User: A tryptophan on one of the target's helices is touched by several side chains of my 94-residue minibinder. The target is UPF0248 protein HZB03_02475 from a Candidatus Woesearchaeota archaeon.

Target sequence: MQPIRELLSKIMWDPNENPELYSIFYLDRIKNKLAEVTFEDIISISENFMLITHDDEQVDIPLHRVREVRCEGKLIWQRPKSEMD

Starting binder: DENEEEEFEEFMALFLMIAKAMLKDEDDYRVFLEGGNLHIEVDGASITIDMRRIFRQLREFLERVGGGDPEMMERMLKRFLRRLIRRLRRRRRQ

Folding the sequences together gives this model.
């Protein structure tokens, strides 16, 4: 399975990718449910974090909280159950 | 590494140039570098970008794919900035 960091970095930077087609779903530990972010709101992808804009603030989301990535609504990446918190 | 710092300075200059070109027709905008951060403001909406974080991320990607010619770099930066500027314009309207 492709590492999530490499997938997100490719979508962000590869000229042949269209970031507008992708949605990222991560665990919001405060609300204890999945939250959606799109590349419109993602500023950068580092080794262990994605930096997003949320309510006019910049917030680092740990990549291990990412659960799903969808392209045009179709699941293309899912965290294996063995790697879930 | 002196070569890496030269590359970083060139990256910042290119990034700034492209951002200004994309915003040249806006009535109320500012784009400037301060302390390694790029600030983009459009009609009251703003974003601050840590240029060193973006530079490291871009270099990592290019090393992975074996690319990095100037034309590819410019296309990647234009795509990145177009996405961010589009978001800023939407926030301005809301």
């Amino acid at each position: 399975m492709q590492p999530i960091r490499e997938l997100l970095s490719k979508i962000m930077w590869d000229p042949n990718e269209n970031p507008e087609l992708y949605s990222i779903f991560y665990l919001d530990r405060i609300k204890n449910k999945l939250a959606e972010v799109t590349f419109e709101d993602i500023i950068s992808i580092s080794e262990n974090f994605m930096l997003i804009t949320h309510d006019d603030e910049q917030v680092d989301i740990p990549l291990h909280r990412v659960r799903e990535v969808r392209c045009e609504g179709k699941l293309i990446w899912q965290r294996p159950k063995s790697e879930m918190d | 590494d002196e070569n890496e710092e030269e590359e970083f300075e060139e990256f910042m200059a290119l990034f700034l140039m492209i951002a200004k070109a994309m915003l040249k027709d806006e009535d109320d905008y500012r784009v400037f570098l301060e302390g390694g951060n790029l600030h983009i403001e459009v009609d009251g909406a703003s974003i601050t970008i840590d240029m060193r974080r973006i530079f490291r991320q871009l270099r990592e990607f290019l090393e992975r794919v074996g690319g990095g010619d100037p034309e590819m770099m410019e296309r990647m930066l234009k795509r990145f900035l177009r996405r961010l500027i589009r978001r800023l314009r939407r926030r301005r309207r809301q």

What surrounds that tryptophan?

Advisor: Target Trp13 is covered by the binder's second and third helices. Nearby lie target Pro15, a strand carrying Ile43 to Ile45, and the acidic loop residues Glu40 and Asp41. Every structure and every effect on binding described here is computed, not measured.

User: What does R79K, in the binder's third helix, do?

Advisor: Predicted binding is improved, so this becomes the incumbent, the design to beat. Arg79 hydrogen-bonds to the target backbone at Met12, Asp14 and Glu17. Lysine keeps those bonds and adds Ile11, suggesting that its compact charged tip fits better among the backbone carbonyls.

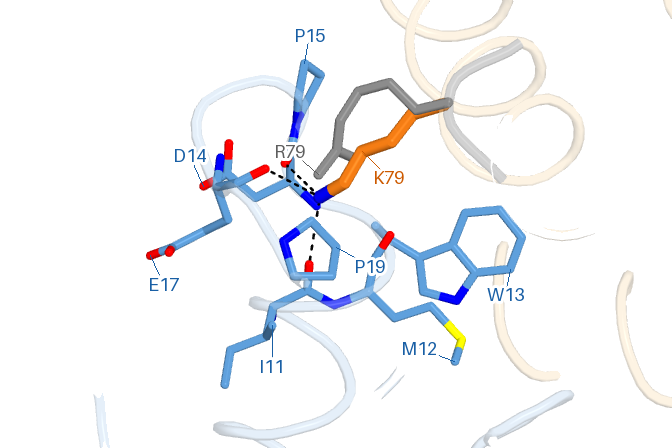
R79K beside target Ile11 to Pro15, Glu17 and Pro19, with the old side chain gray, the new one orange and target residues blue. Each close-up shows one of several predicted models, with close polar atoms joined by dashes; the description keeps to bonds found in a majority of the models.

User: And R75M, a turn earlier?

Advisor: Predicted binding is essentially unchanged, and the incumbent stays. Both side chains rest against target Pro15, a contact that apparently needs no charge.

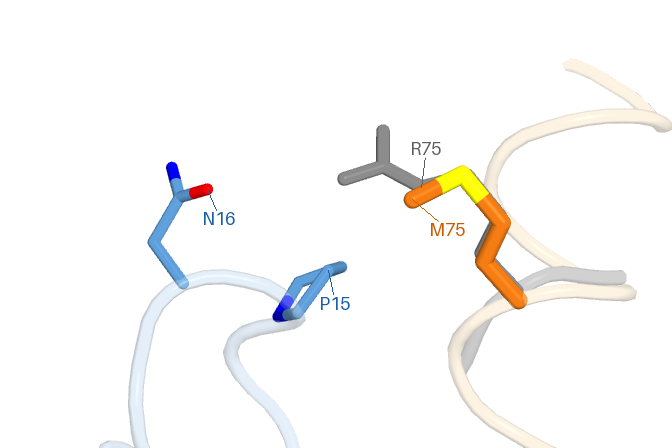
R75M with target Pro15 and Asn16.

User: What about reversing a charge on that helix with R87E?

Advisor: The predicted effect is negative, so binder Arg87 stays. It forms a salt bridge with target Asp41 and hydrogen-bonds to Thr53. Glutamate loses both and puts a negative charge beside target Glu40 and Asp41, which probably repel it.

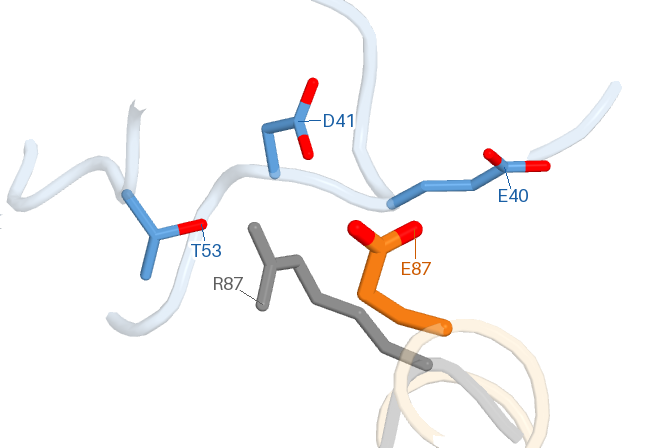
R87E with target Glu40, Asp41 and Thr53.

User: How does R90K, a turn further along, compare?

Advisor: It comes out level in the prediction and is not kept. Lysine preserves arginine's packing and salt bridge with target Glu40, so either positive side chain seems to serve.

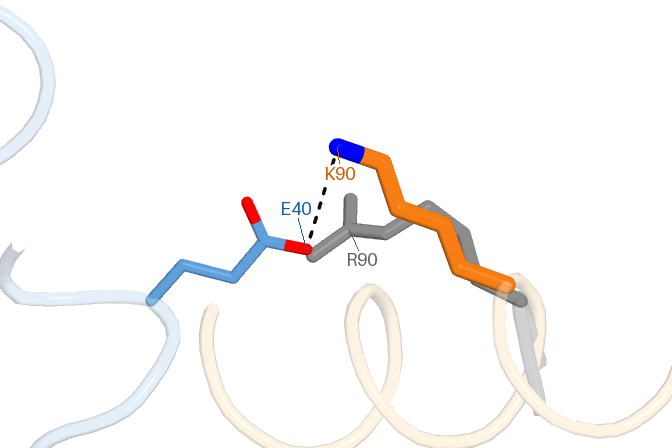
R90K with target Glu40.

User: In the second helix, what happens with L58D?

Advisor: This variant is predicted to bind worse and is dropped. Binder Leu58 lies against target Trp13. Aspartate still touches the ring and gains hydrogen bonds to target Ser9 and Trp13, but these may not repay the cost of partly burying a charge. Binder Gln57 also loses its bonds to target Ser44 and Ile45.

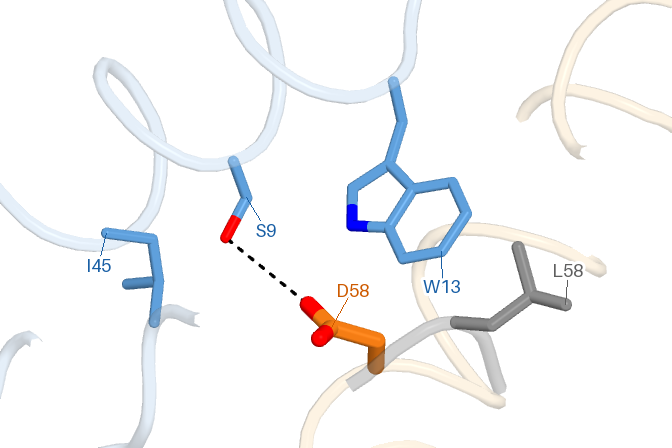
L58D with target Ser9, Trp13 and Ile45.

User: And L77I, in the third helix?

Advisor: The predicted effect is neutral, so leucine remains. It only grazes target Trp13, and isoleucine makes no lasting target contact, so there is apparently little to lose.

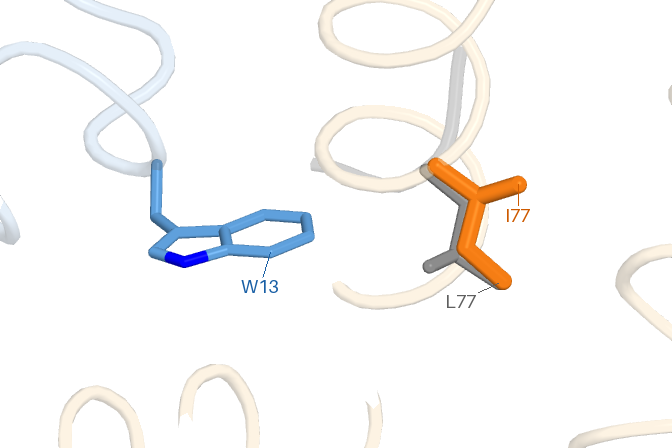
L77I with target Trp13.

User: What does F80I, on the same helix, do?

Advisor: It comes out behind in the prediction and is set aside. Phenylalanine and isoleucine both touch target Met12 and Trp13, so the contacts alone don't explain this. A broad aromatic ring may fill the space better than a short, branched chain.

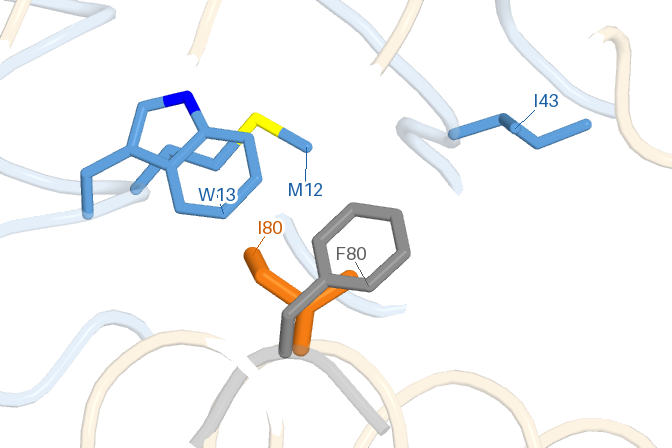
F80I with target Met12, Trp13 and Ile43.

User: How about Q57K, in the second helix?

Advisor: Predicted binding is sharply reduced, so binder Gln57 stays. It lies along target Ser44 to Ser46, hydrogen-bonding to Ser44 and the Ile45 backbone. With lysine, the complex cannot be modelled reliably. Losing an amide that can both donate and accept hydrogen bonds is a plausible cause.

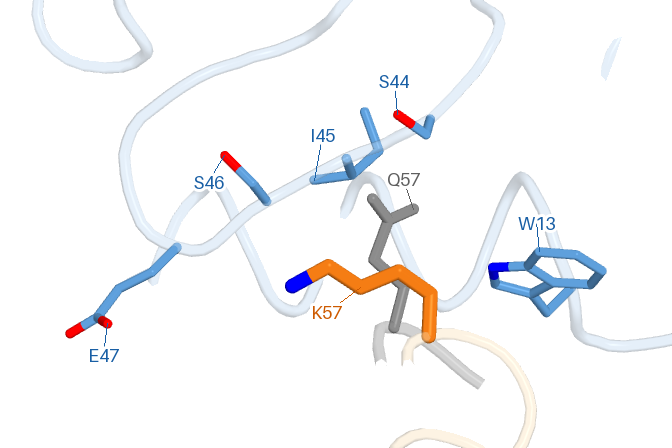
Q57K with target Trp13 and Ser44 to Glu47.

User: And M76K, in the third helix?

Advisor: The predicted effect is strongly negative, and the mutation is discarded. Binder Met76 nestles against target Trp13 and Pro15. The lysine variant has no dependable modelled position on the target, perhaps because a charge is poorly tolerated against those rings.

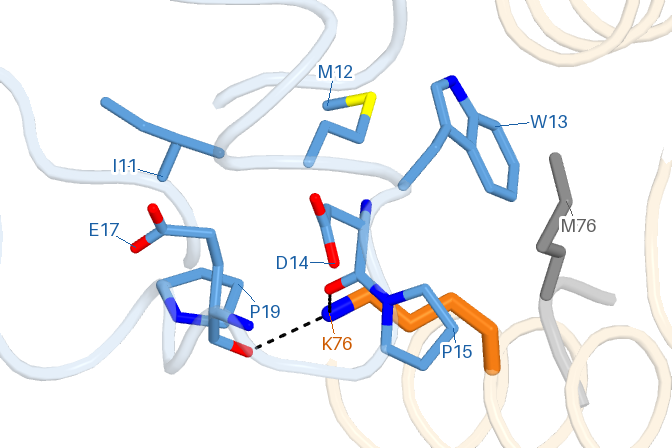
M76K with target Ile11 to Pro15, Glu17 and Pro19.

User: What does R64F, in the second helix, change?

Advisor: Predicted binding stays about the same, and the incumbent stands. Binder Arg64 touches target Glu6 but sits near the like charge of target Arg5. Phenylalanine keeps the Glu6 contact and removes the charge, possibly giving up as much attraction as repulsion.

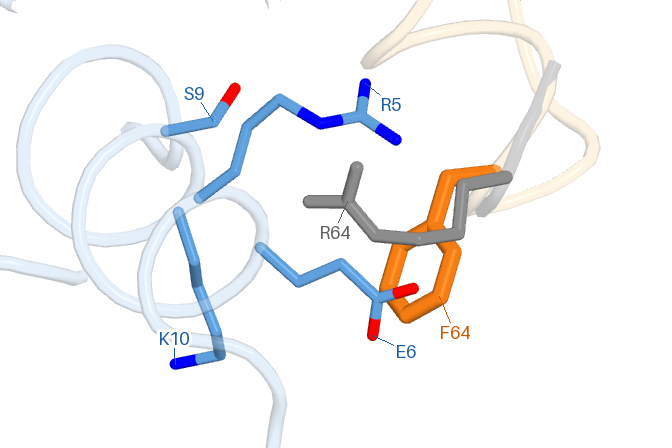
R64F with target Arg5, Glu6, Ser9 and Lys10.

User: Back in the third helix, what about M76H?

Advisor: It is predicted to bind far worse, so methionine stays. Histidine still touches target Trp13 and Pro15, and adds a hydrogen bond to the Trp13 backbone, while binder Lys79 loses its bond to target Glu17. Together with the lysine result, this suggests a need for a flexible, nonpolar side chain.

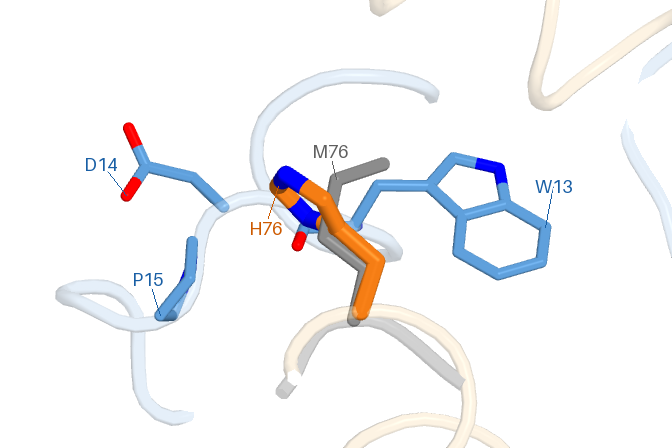
M76H with target Trp13, Asp14 and Pro15.

User: What happens with F61Y, in the second helix?

Advisor: It comes out ahead in the prediction and becomes the incumbent. Tyrosine keeps phenylalanine's contacts with target Lys10, Trp13 and Asp14, and also reaches Ser9. Its hydroxyl may suit these polar surroundings, although no new hydrogen bond appears.

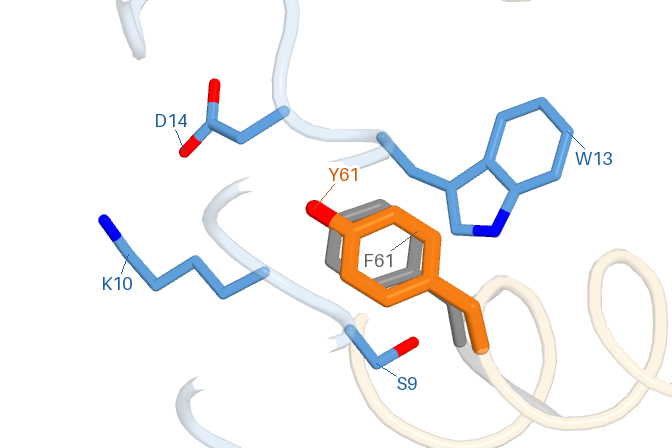
F61Y with target Ser9, Lys10, Trp13 and Asp14.

User: And the same substitution in the third helix, F80Y?

Advisor: The predicted effect is positive, and it is carried forward. The ring stays against target Met12 and Trp13, while packing on target Ile43 gives way to a hydrogen bond with that residue's backbone. The hydroxyl probably anchors the ring to the strand.

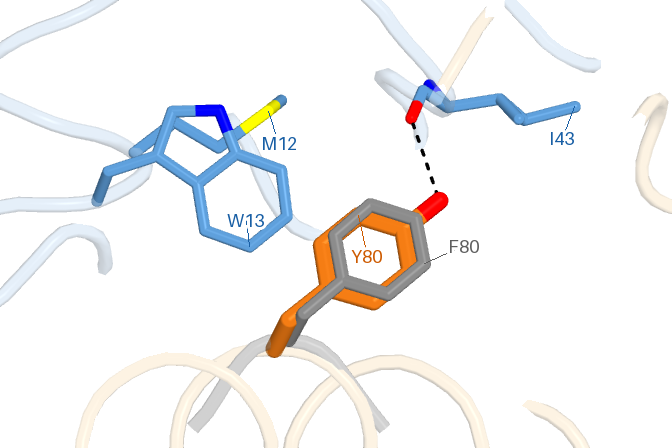
F80Y with target Met12, Trp13 and Ile43.

User: How does Y61Q fare?

Advisor: Predicted binding is about unchanged, so binder Tyr61 is retained. Glutamine touches only target Trp13, giving up Ser9, Lys10 and Asp14. The contacts don't explain the tie, but it hints that tyrosine's earlier gain owes more to polarity than to broader packing.

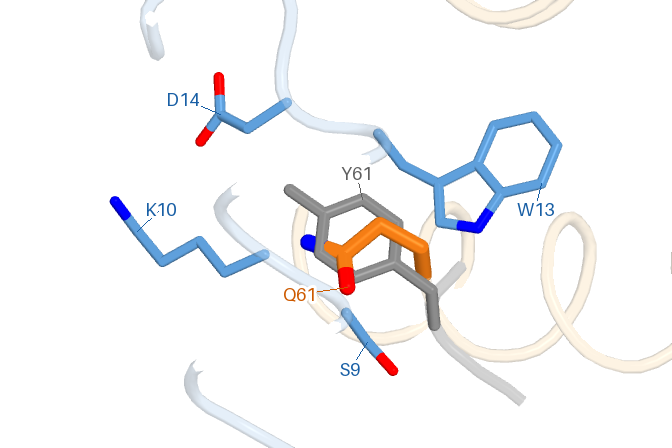
Y61Q with target Ser9, Lys10, Trp13 and Asp14.

User: What about L58V, a turn earlier?

Advisor: It is predicted to bind about as well as the incumbent, which stays. Valine, like leucine, meets target Trp13. Given the aspartate trial, nonpolar character seems to matter more here than exact size.

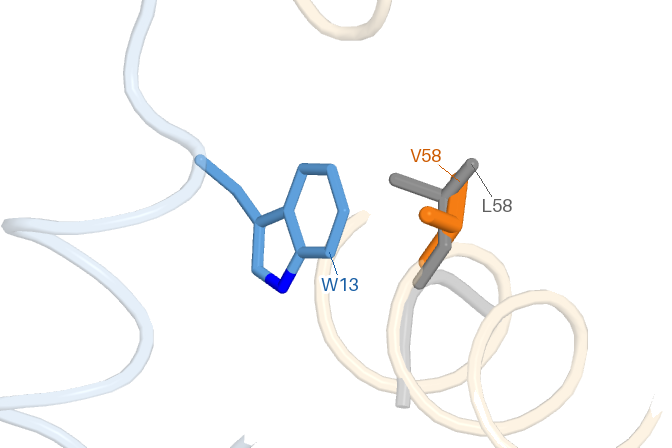
L58V with target Trp13.

User: And R83M, in the third helix?

Advisor: Predicted binding is improved, and the mutation is kept. Binder Arg83 touches target Pro19 and Phe39 and hydrogen-bonds to the backbone of Phe39 and Ile42. Methionine gives up those bonds but packs against target Pro19, Glu20, Phe39 and Glu40. This partly nonpolar spot may reward packing more than a tucked-in charge.

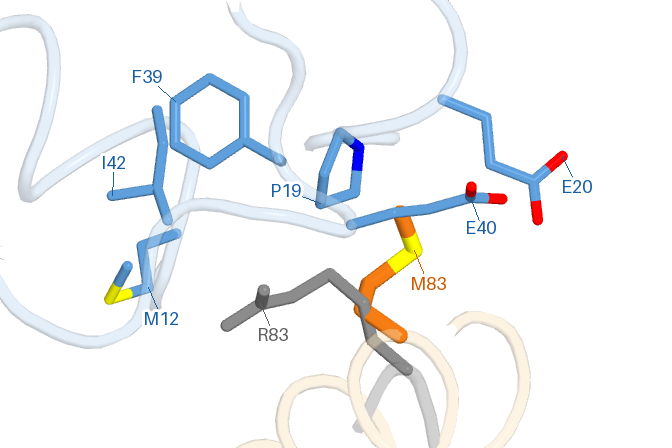
R83M with target Met12, Pro19, Glu20, Phe39, Glu40 and Ile42.

User: Which design is best overall?

Advisor: The one combining R79K, F61Y, F80Y and R83M. It is predicted to bind far better than the start, with a confidently modelled interface.

Final binder: DENEEEEFEEFMALFLMIAKAMLKDEDDYRVFLEGGNLHIEVDGASITIDMRRIFRQLREYLERVGGGDPEMMERMLKKYLRMLIRRLRRRRRQ

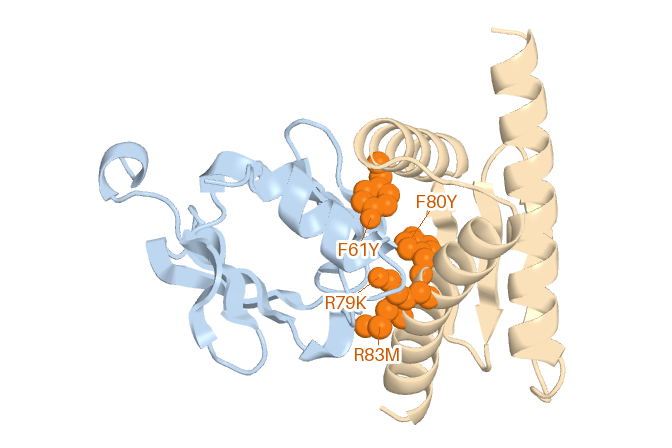
The final complex, with the target pale blue, the binder pale orange and side chains that differ from the start as orange spheres.

User: What does this target want from a binder?

Advisor: The predictions favor a largely nonpolar cover for target Trp13: methionine at binder position 76, leucine or valine at 58, and an aromatic ring at 80, preferably tyrosine to reach the target's Ile43 backbone. Around it, they favor binder Lys79 against the target backbone from Ile11 to Glu17, binder Gln57 along the strand, tyrosine or glutamine at 61, and methionine at 83 against target Pro19 and Phe39. Positive side chains at binder positions 87 and 90 suit the target's acidic loop, while 64, 75 and 77 tolerate the substitutions tried.

The predictions argue most strongly against lysine or histidine at binder position 76 and lysine at 57. They also disfavor replacing the ring at 80 with isoleucine, and placing an acid at 58 or 87.